Engineer: The target is an HPr family phosphocarrier protein from Lentisphaerota, possibly a single domain of it, and the binder is a nanobody.

Target sequence: MASSKVRVRNPKGIHVRPAGLIVSSIKDYEGKVEVVGREGKRASLQSVLSLLSLGLAEGDEVTVEVDGPDAEKVCEELSELFARHFDFPQQ

Starting nanobody: QVQLVESGGGLVQAGGSLRLSCAASGFIFSDYAMYWYRQAPGKEREWVAAIFQFLKLIEYADSVKGRFTISRDNAKNTVYLQMNSLKPEDTAVYYCYVLVGGEYWGQGTQVTVSA

Folding the sequences together gives this model.
């Protein structure tokens, strides 16, 4: 099992669009993926609704937990995805 | 020591194409996601594209979807950005980026798109 902590950087937090992307990124993963948000609330990353229930906002700390093949690398890549800035102003 | 060296920038007319390359060294390339960012004059650096190794995910900023393609060649330790249908708004310095314990950036390559 691998674990990593990261902060959400997206100005609008982890709303339905980034949440959908994150869940989709692991849809074929043959392991278990969970995240821990504020106050120790837990969500499975196999469910968009579960992830959205955490209400993750900009600056919130997220702990990503992965148990399965290549768990450390998957955990790192997922953590990078949670920290990504999804919502950019149009230029 | 981690090094990223971008190349392939230049001046091109609107509607044209360019292919950027980023040669990577000093880390196990096939273990890491690779990113392209850009910075236009007077603006903040913004994410353009990402290619993940273990998530098997490729993603683009909305402003470049359908026009830009990121790819990688793990045998050559190189990530590419194919830029088609270029617009003047794409004018920027393009940077390669990787997170290997710390943040590492290339020197950047200038892309200028004339009307």
């Amino acid at each position: 099992m691998a674990s990593s902590k990261v902060r959400v950087r997206n100005p609008k937090g982890i709303h339905v669009r980034p949440a959908g992307l994150i869940v989709s990124s692991i849809k074929d993963y043959e392991g278990k993926v969970e995240v821990v948000g504020r106050e120790g609330k837990r969500a499975s990353l196999q469910s968009v609704l579960s992830l959205l229930s955490l209400g993750l906002a900009e600056g919130d700390e997220v702990t990503v937990e992965v148990d399965g093949p290549d768990a450390e690398k998957v955990c790192e890549e997922l953590s990078e995805l949670f920290a990504r800035h999804f919502d950019f102003p149009q230029q | 020591q981690v090094q990223l060296v971008e190349s392939g920038g230049g001046l091109v007319q609107a509607g044209g194409s360019l292919r950027l390359s980023c040669a990577a060294s000093g880390f196990i390339f096939s273990d890491y996601a690779m990113y392209w960012y850009r910075q236009a004059p007077g603006k903040e650096r913004e994410w353009v594209a990402a290619i993940f190794q273990f998530l098997k995910l490729i993603e683009y900023a909305d402003s470049v979807k359908g026009r830009f393609t990121i790819s990688r060649d793990n045998a050559k330790n190189t990530v590419y950005l194919q830029m088609n249908s270029l617009k003047p708004e794409d004018t920027a310095v393009y940077y390669c980026y990787v997170l290997v314990g710390g943040e590492y950036w290339g020197q950047g390559t200038q892309v200028t798109v004339s009307a």

Where is the site?

Analyst: It centres on the target's helical stretches around Leu21 and Glu77, plus adjoining loops. Numbering is sequential along each chain, without an antibody scheme. All structures and binding outcomes here are computed, and none is measured.

Engineer: Each mutant builds on the best design so far, initially the starting nanobody. Is alanine 33 to lysine, glutamine 53 to tryptophan and leucine 57 to methionine a predicted gain?

Analyst: Ala33 in CDR1 grazes the target's Glu77 and Glu80. In CDR2, Gln53's backbone hydrogen-bonds to Glu77, and Leu57 touches target Leu21 and Leu81. No, predicted binding falls sharply, with no reliable pose. Crowding is possible, but no replacement can be singled out.

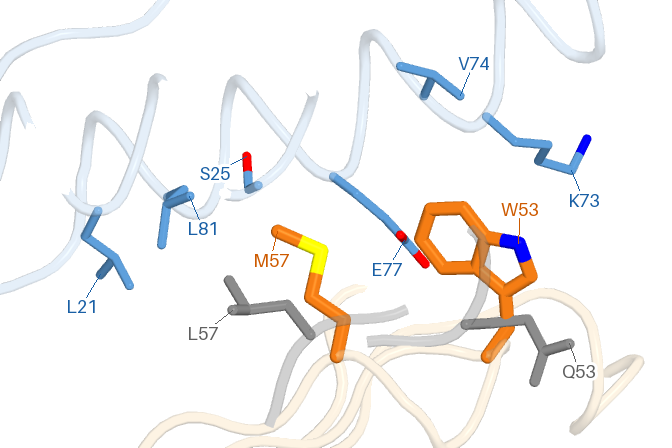
Leucine 57 to methionine and glutamine 53 to tryptophan, overlaid on the earlier pose near Leu21 and Glu77, with old side chains gray, new ones orange and target residues blue. The close-ups each come from a single predicted structure, whose polar contacts are dashed; the text counts only contacts that most of the models share.

Engineer: What is the net effect of aspartate 31 to asparagine, glutamine 53 to leucine and leucine 55 to tyrosine?

Analyst: Asp31 touches the target's Lys73. Gln53 and Leu55 bond to its Glu77 through their backbones, and Leu55 also contacts Leu78 and Leu81. A large loss is predicted, leaving the pose uncertain. Tyrosine may be too bulky.

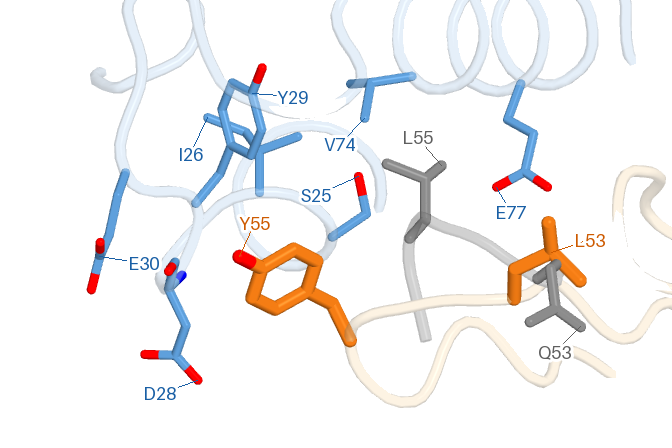
Leucine 55 to tyrosine and glutamine 53 to leucine, overlaid on the earlier pose near target Ile26 and Glu77.

Engineer: How does binding compare after isoleucine 28 to threonine, isoleucine 58 to lysine and glycine 101 to serine?

Analyst: None of the original residues steadily touches the target. Predicted binding is far worse, without a dependable pose. The contacts don't explain it.

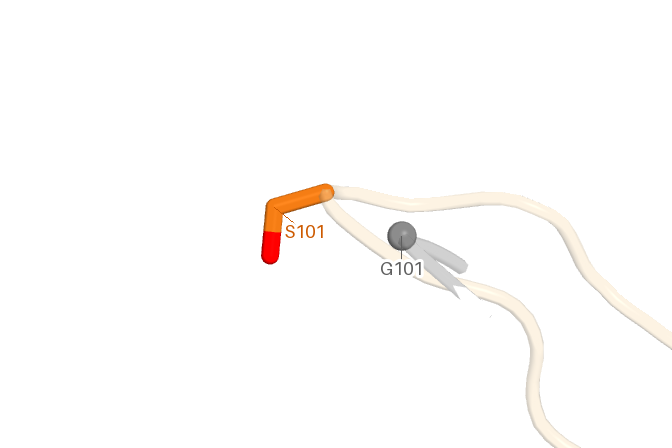
Glycine 101 to serine, with no target residue close enough to draw.

Engineer: Does binding gain from phenylalanine 52 to histidine, phenylalanine 54 to proline and glutamate 59 to tyrosine?

Analyst: Phe52 lies against the target's Glu77 and Leu81, Phe54 against Asp70, Lys73 and Glu77, and Glu59 against Leu21. No, the predicted loss is large and the placement unresolved. Proline lacks an amide hydrogen, so it may break position 54's backbone bond to Glu77.

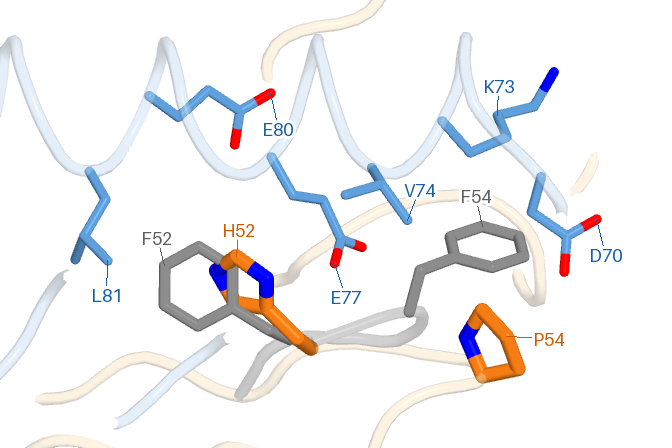
Phenylalanine 54 to proline and phenylalanine 52 to histidine, overlaid on the earlier pose near target Glu77 and Leu81.

Engineer: What do aspartate 31 to tryptophan, leucine 55 to isoleucine and glutamate 59 to glutamine do overall?

Analyst: The old residues touch the target's Lys73, Glu77–Leu81 stretch and Leu21, respectively. A net loss is predicted. Trp31 only brushes Lys73, Ile55 trades Leu81 for Ser25, and Gln59 bonds to Leu21's backbone. The pose shifts, costing binder Tyr35 its bond to Glu80 and Leu57 its hydrophobic contacts, which may outweigh new contacts elsewhere.

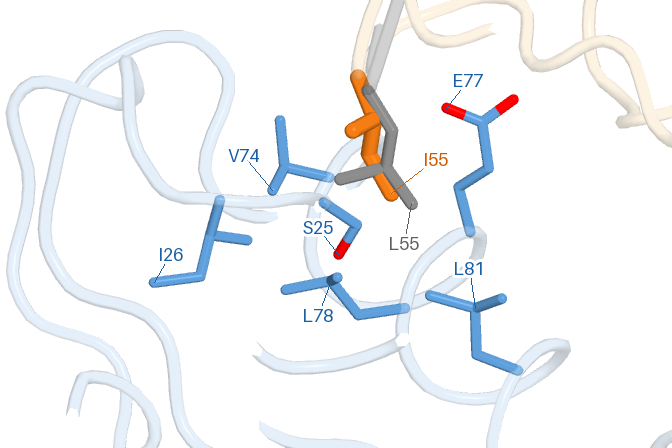
Leucine 55 to isoleucine near target Ser25, Glu77 and Leu78.

Engineer: How does the binder fare with alanine 33 to proline, tyrosine 35 to tryptophan and phenylalanine 54 to leucine?

Analyst: Ala33 skims the target's Glu77 and Glu80, Tyr35 hydrogen-bonds to Glu80, and Phe54 covers Lys73 and Glu77. Computed binding is much worse, with no trustworthy pose. Losing the hydroxyl, losing the phenyl ring or constraining the backbone could each contribute.

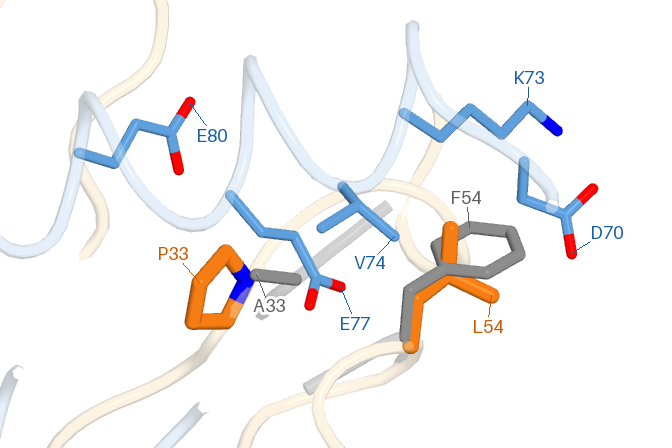
Phenylalanine 54 to leucine and alanine 33 to proline near target Lys73, Glu77 and Glu80.

Engineer: Is leucine 55 to tryptophan, alone, a gain?

Analyst: Leu55 nestles against the target's Glu77, Leu78 and Leu81. No, predicted binding drops steeply and no clear pose emerges. The space probably cannot accommodate a large ring.

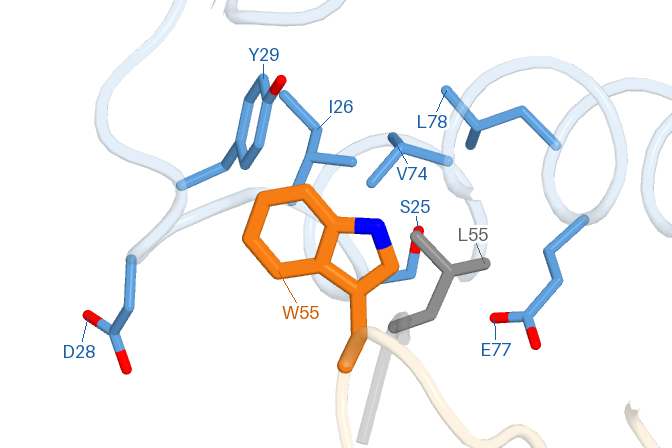
Leucine 55 to tryptophan, overlaid on the earlier pose near target Ile26, Val74 and Leu78.

Engineer: What is the net result of tyrosine 32 to histidine, phenylalanine 54 to tyrosine and leucine 57 to lysine?

Analyst: Tyr32 grazes the target's Glu76 and Glu77, Phe54 meets Asp70, Lys73 and Glu77, and Leu57 meets Leu21 and Leu81. A large gain is predicted, making this the best design so far. In a shifted pose, His32 hydrogen-bonds to Glu80, Tyr54 adds Val74 while keeping the backbone bond, and Lys57 forms a salt bridge with Asp28. Complementing the target's acidic residues plausibly helps, though credit cannot be divided.

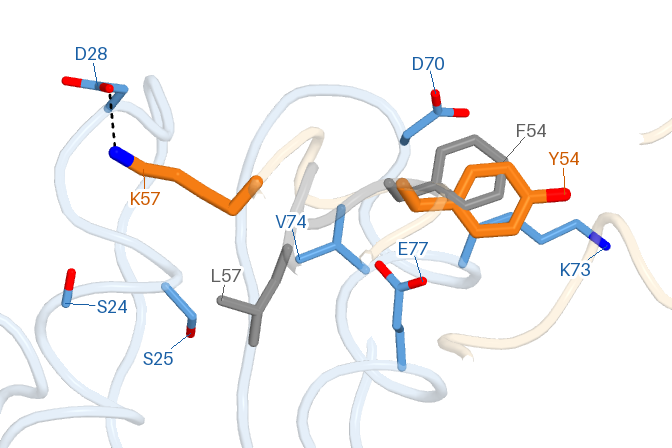
Phenylalanine 54 to tyrosine and leucine 57 to lysine near target Asp28, Val74 and Glu77.

Engineer: How does alanine 33 to arginine compare with that design?

Analyst: Ala33 now rests against the target's Glu77. Predicted binding is far worse, with no settled pose. Despite the acidic neighbour, there seems to be too little room for arginine.

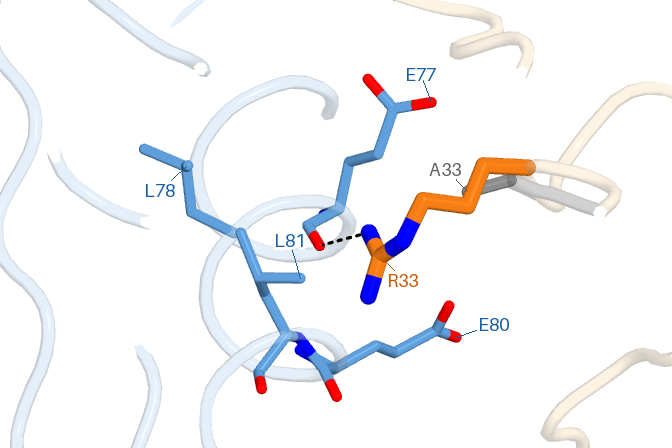
Alanine 33 to arginine near target Glu77, Glu80 and Leu81.

Engineer: Do glutamate 59 to glutamine, tyrosine 97 to aspartate and glycine 101 to isoleucine improve binding?

Analyst: Glu59 hydrogen-bonds to the target's Ser24. In CDR3, Tyr97 touches its Arg84, and Gly101's backbone bonds to Arg9. No, predicted binding is about neutral, so they are not kept. Gln59 bonds to Leu21's backbone, while the other two lose steady contact, suggesting those contacts are dispensable or compensated.

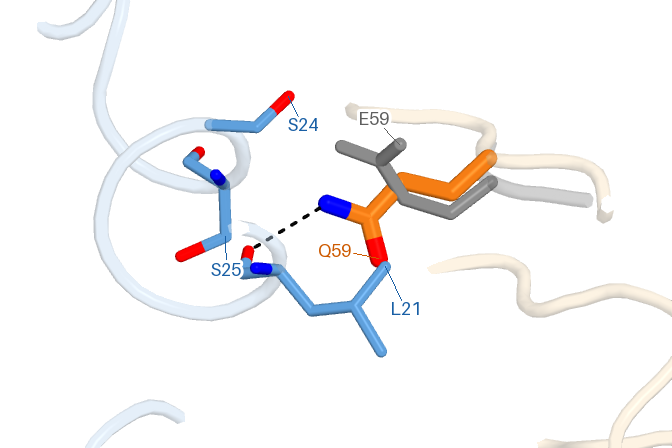
Glutamate 59 to glutamine near target Leu21, Ser24 and Ser25.

Engineer: What is the net effect of tyrosine 54 to isoleucine, leucine 55 to aspartate and lysine 57 to arginine?

Analyst: Tyr54 covers the target's Lys73, Val74 and Glu77, Leu55 touches Ile26 and Val74, and Lys57 pairs with Asp28. The modelled loss is large, and the pose is indeterminate. Aspartate may be ill-suited to a hydrophobic spot beside Glu77.

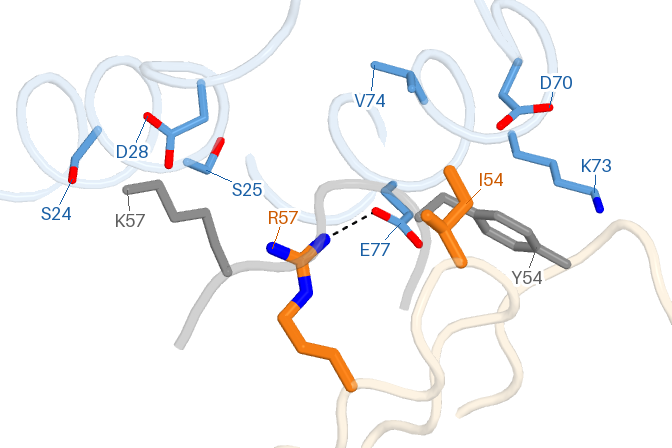
Tyrosine 54 to isoleucine and lysine 57 to arginine near target Asp28, Val74 and Glu77.

Engineer: How does binding compare following valine 100 to proline?

Analyst: Val100 has no lasting target contact. Predicted binding is better, and the replacement is carried forward. Pro100 only brushes the target's Glu80, but binder His32 now lies against Glu80 and Tyr97 bonds to His85's backbone, while Gly101 releases Arg9. Proline may stiffen CDR3 in a useful shape.

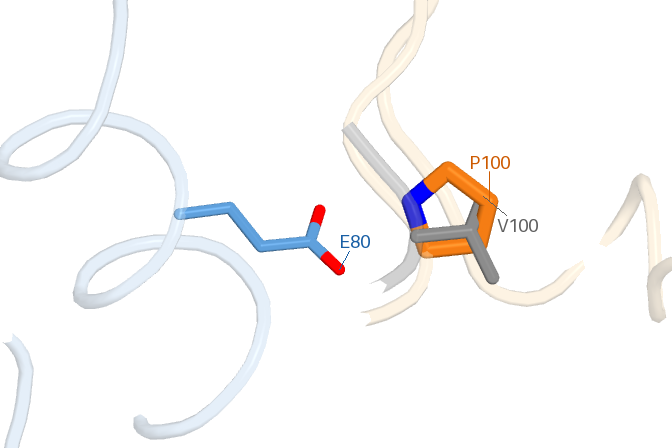
Valine 100 to proline near target Glu80.

Engineer: Does isoleucine 28 to threonine count as a gain?

Analyst: Ile28 makes no steady target contact. No, predicted binding is about the same, and isoleucine stays. Threonine makes none either, which probably explains the tolerance.

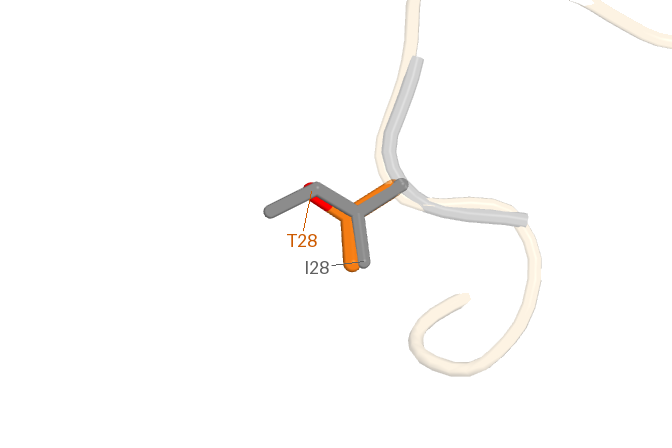
Isoleucine 28 to threonine, with no target residue within drawing range.

Engineer: What do aspartate 31 to serine, isoleucine 58 to threonine and leucine 99 to tyrosine do together?

Analyst: Asp31 now has a salt bridge to the target's Lys73, Ile58 has no steady contact, and Leu99 touches Glu80, Ala83 and Arg84. A net gain is predicted, and all three are kept. Ser31 and Thr58 have no stable partners, while Tyr99 retains leucine's contacts and hydrogen-bonds to Arg9. Binder Leu55 also gains Tyr29 and Leu78. Tyr99 may contribute, but it isn't tested alone.

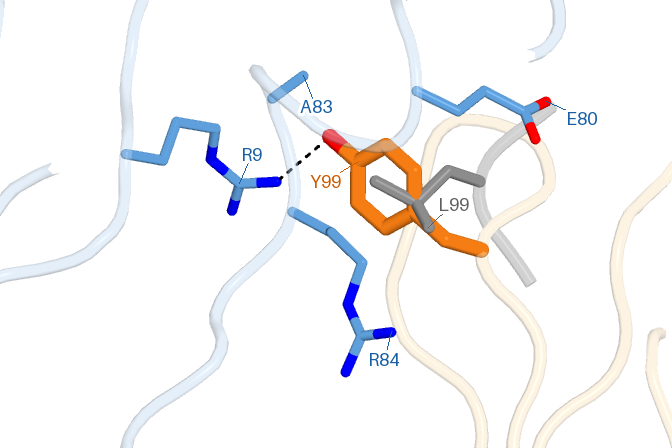
Leucine 99 to tyrosine near target Arg9, Glu80, Ala83 and Arg84.

Engineer: How do alanine 33 to lysine, tyrosine 35 to phenylalanine and phenylalanine 52 to tryptophan compare?

Analyst: Ala33 skims the target's Glu77, Tyr35 contacts Leu81 and Arg84, and Phe52 spans Leu21, Ser25, Glu77 and Leu81. Predicted binding is far worse, without a credible pose. Added bulk at 33 or 52 could crowd the interface.

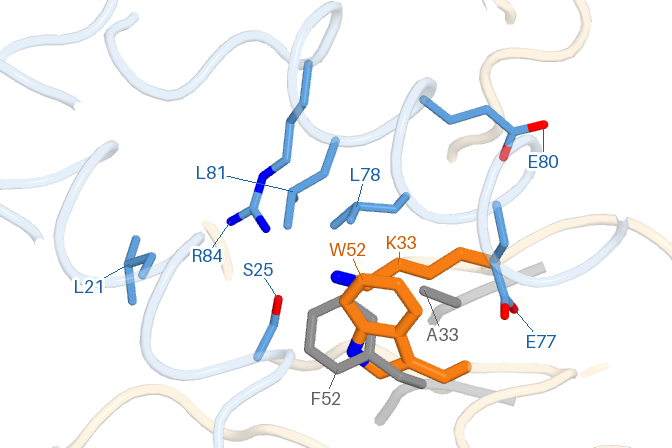
Phenylalanine 52 to tryptophan and alanine 33 to lysine near target Leu21, Glu77 and Leu81.

Engineer: Is there a gain from tyrosine 35 to tryptophan, leucine 55 to serine and glutamate 103 to serine?

Analyst: Tyr35 meets the target's Leu81 and Arg84, Leu55 sits among Ile26, Tyr29, Val74 and Leu78, and Glu103 hydrogen-bonds to His85. No, a large loss is predicted. Trp35 adds Leu21 and Phe86, but Ser55 only bonds to Ser25's backbone and Ser103 scarcely reaches His85. Positions 54 and 55 lose their backbone bonds to Glu77. Emptying the hydrophobic pocket probably contributes.

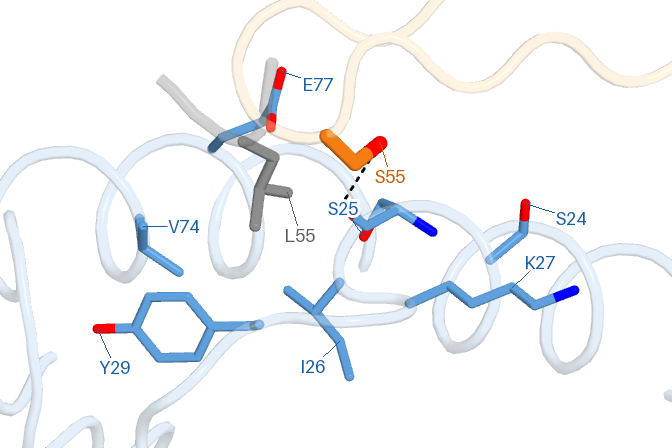
Leucine 55 to serine near target Ser25, Ile26, Tyr29 and Val74.

Engineer: What is the net effect of tyrosine 54 to asparagine, glutamate 59 to asparagine and tyrosine 99 to lysine?

Analyst: Tyr54 lies along the target's Lys73, Val74 and Glu77, Glu59 bonds to Ser24, and Tyr99 to Arg9. A large loss is predicted, with no convincing pose. Two contacting rings disappear, and lysine may repel the target's Arg9 and Arg84.

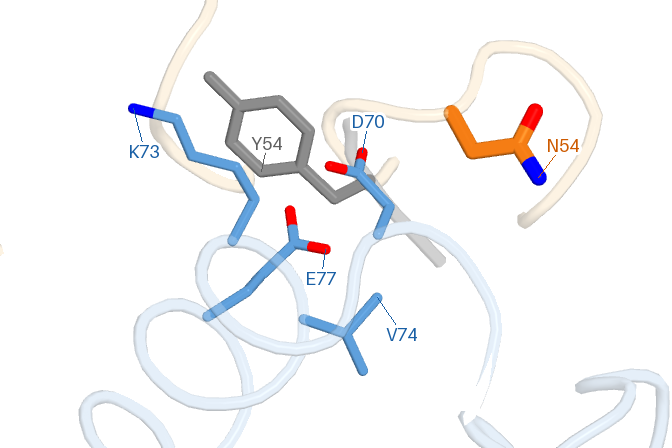
Tyrosine 54 to asparagine, overlaid on the earlier pose near target Lys73, Val74 and Glu77.

Engineer: Which design is best overall?

Analyst: The one carrying Ser31, His32, Tyr54, Lys57, Thr58, Tyr99 and Pro100. It is predicted to bind far better than the start, with a confidently modelled interface.

Final sequence: QVQLVESGGGLVQAGGSLRLSCAASGFIFSSHAMYWYRQAPGKEREWVAAIFQYLKKTEYADSVKGRFTISRDNAKNTVYLQMNSLKPEDTAVYYCYVYPGGEYWGQGTQVTVSA

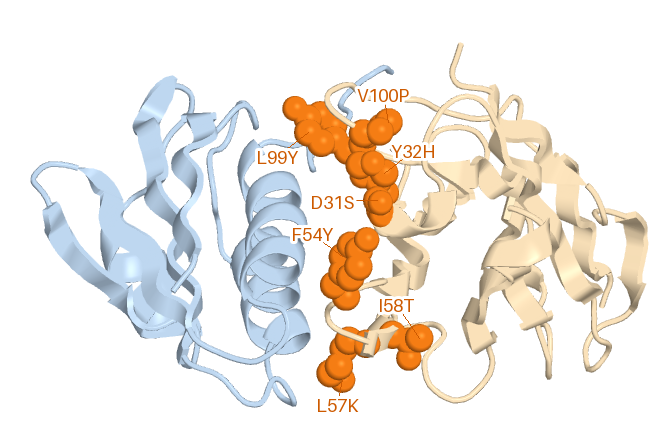
The final complex, with the target pale blue, the binder pale orange and the changed side chains as orange spheres.

Engineer: What does this target want from a binder?

Analyst: The predictions favor a CDR2 whose backbone at 53 to 55 grips the target's Glu77, with phenylalanine at 52, an aromatic ring at 54 and leucine at 55 in the hydrophobic pocket. Around that core, they favor binder His32 facing Glu80, Lys57 facing Asp28, Tyr99 reaching Arg9 and Tyr35 against Leu81 and Arg84, though these are only tested in combinations. Proline at 100 improves predicted binding by itself.

The clearest things to avoid are arginine at 33 and tryptophan at 55. Combined replacements also argue for keeping 33 small, keeping 55 nonpolar and leaving the ring at 54 in place.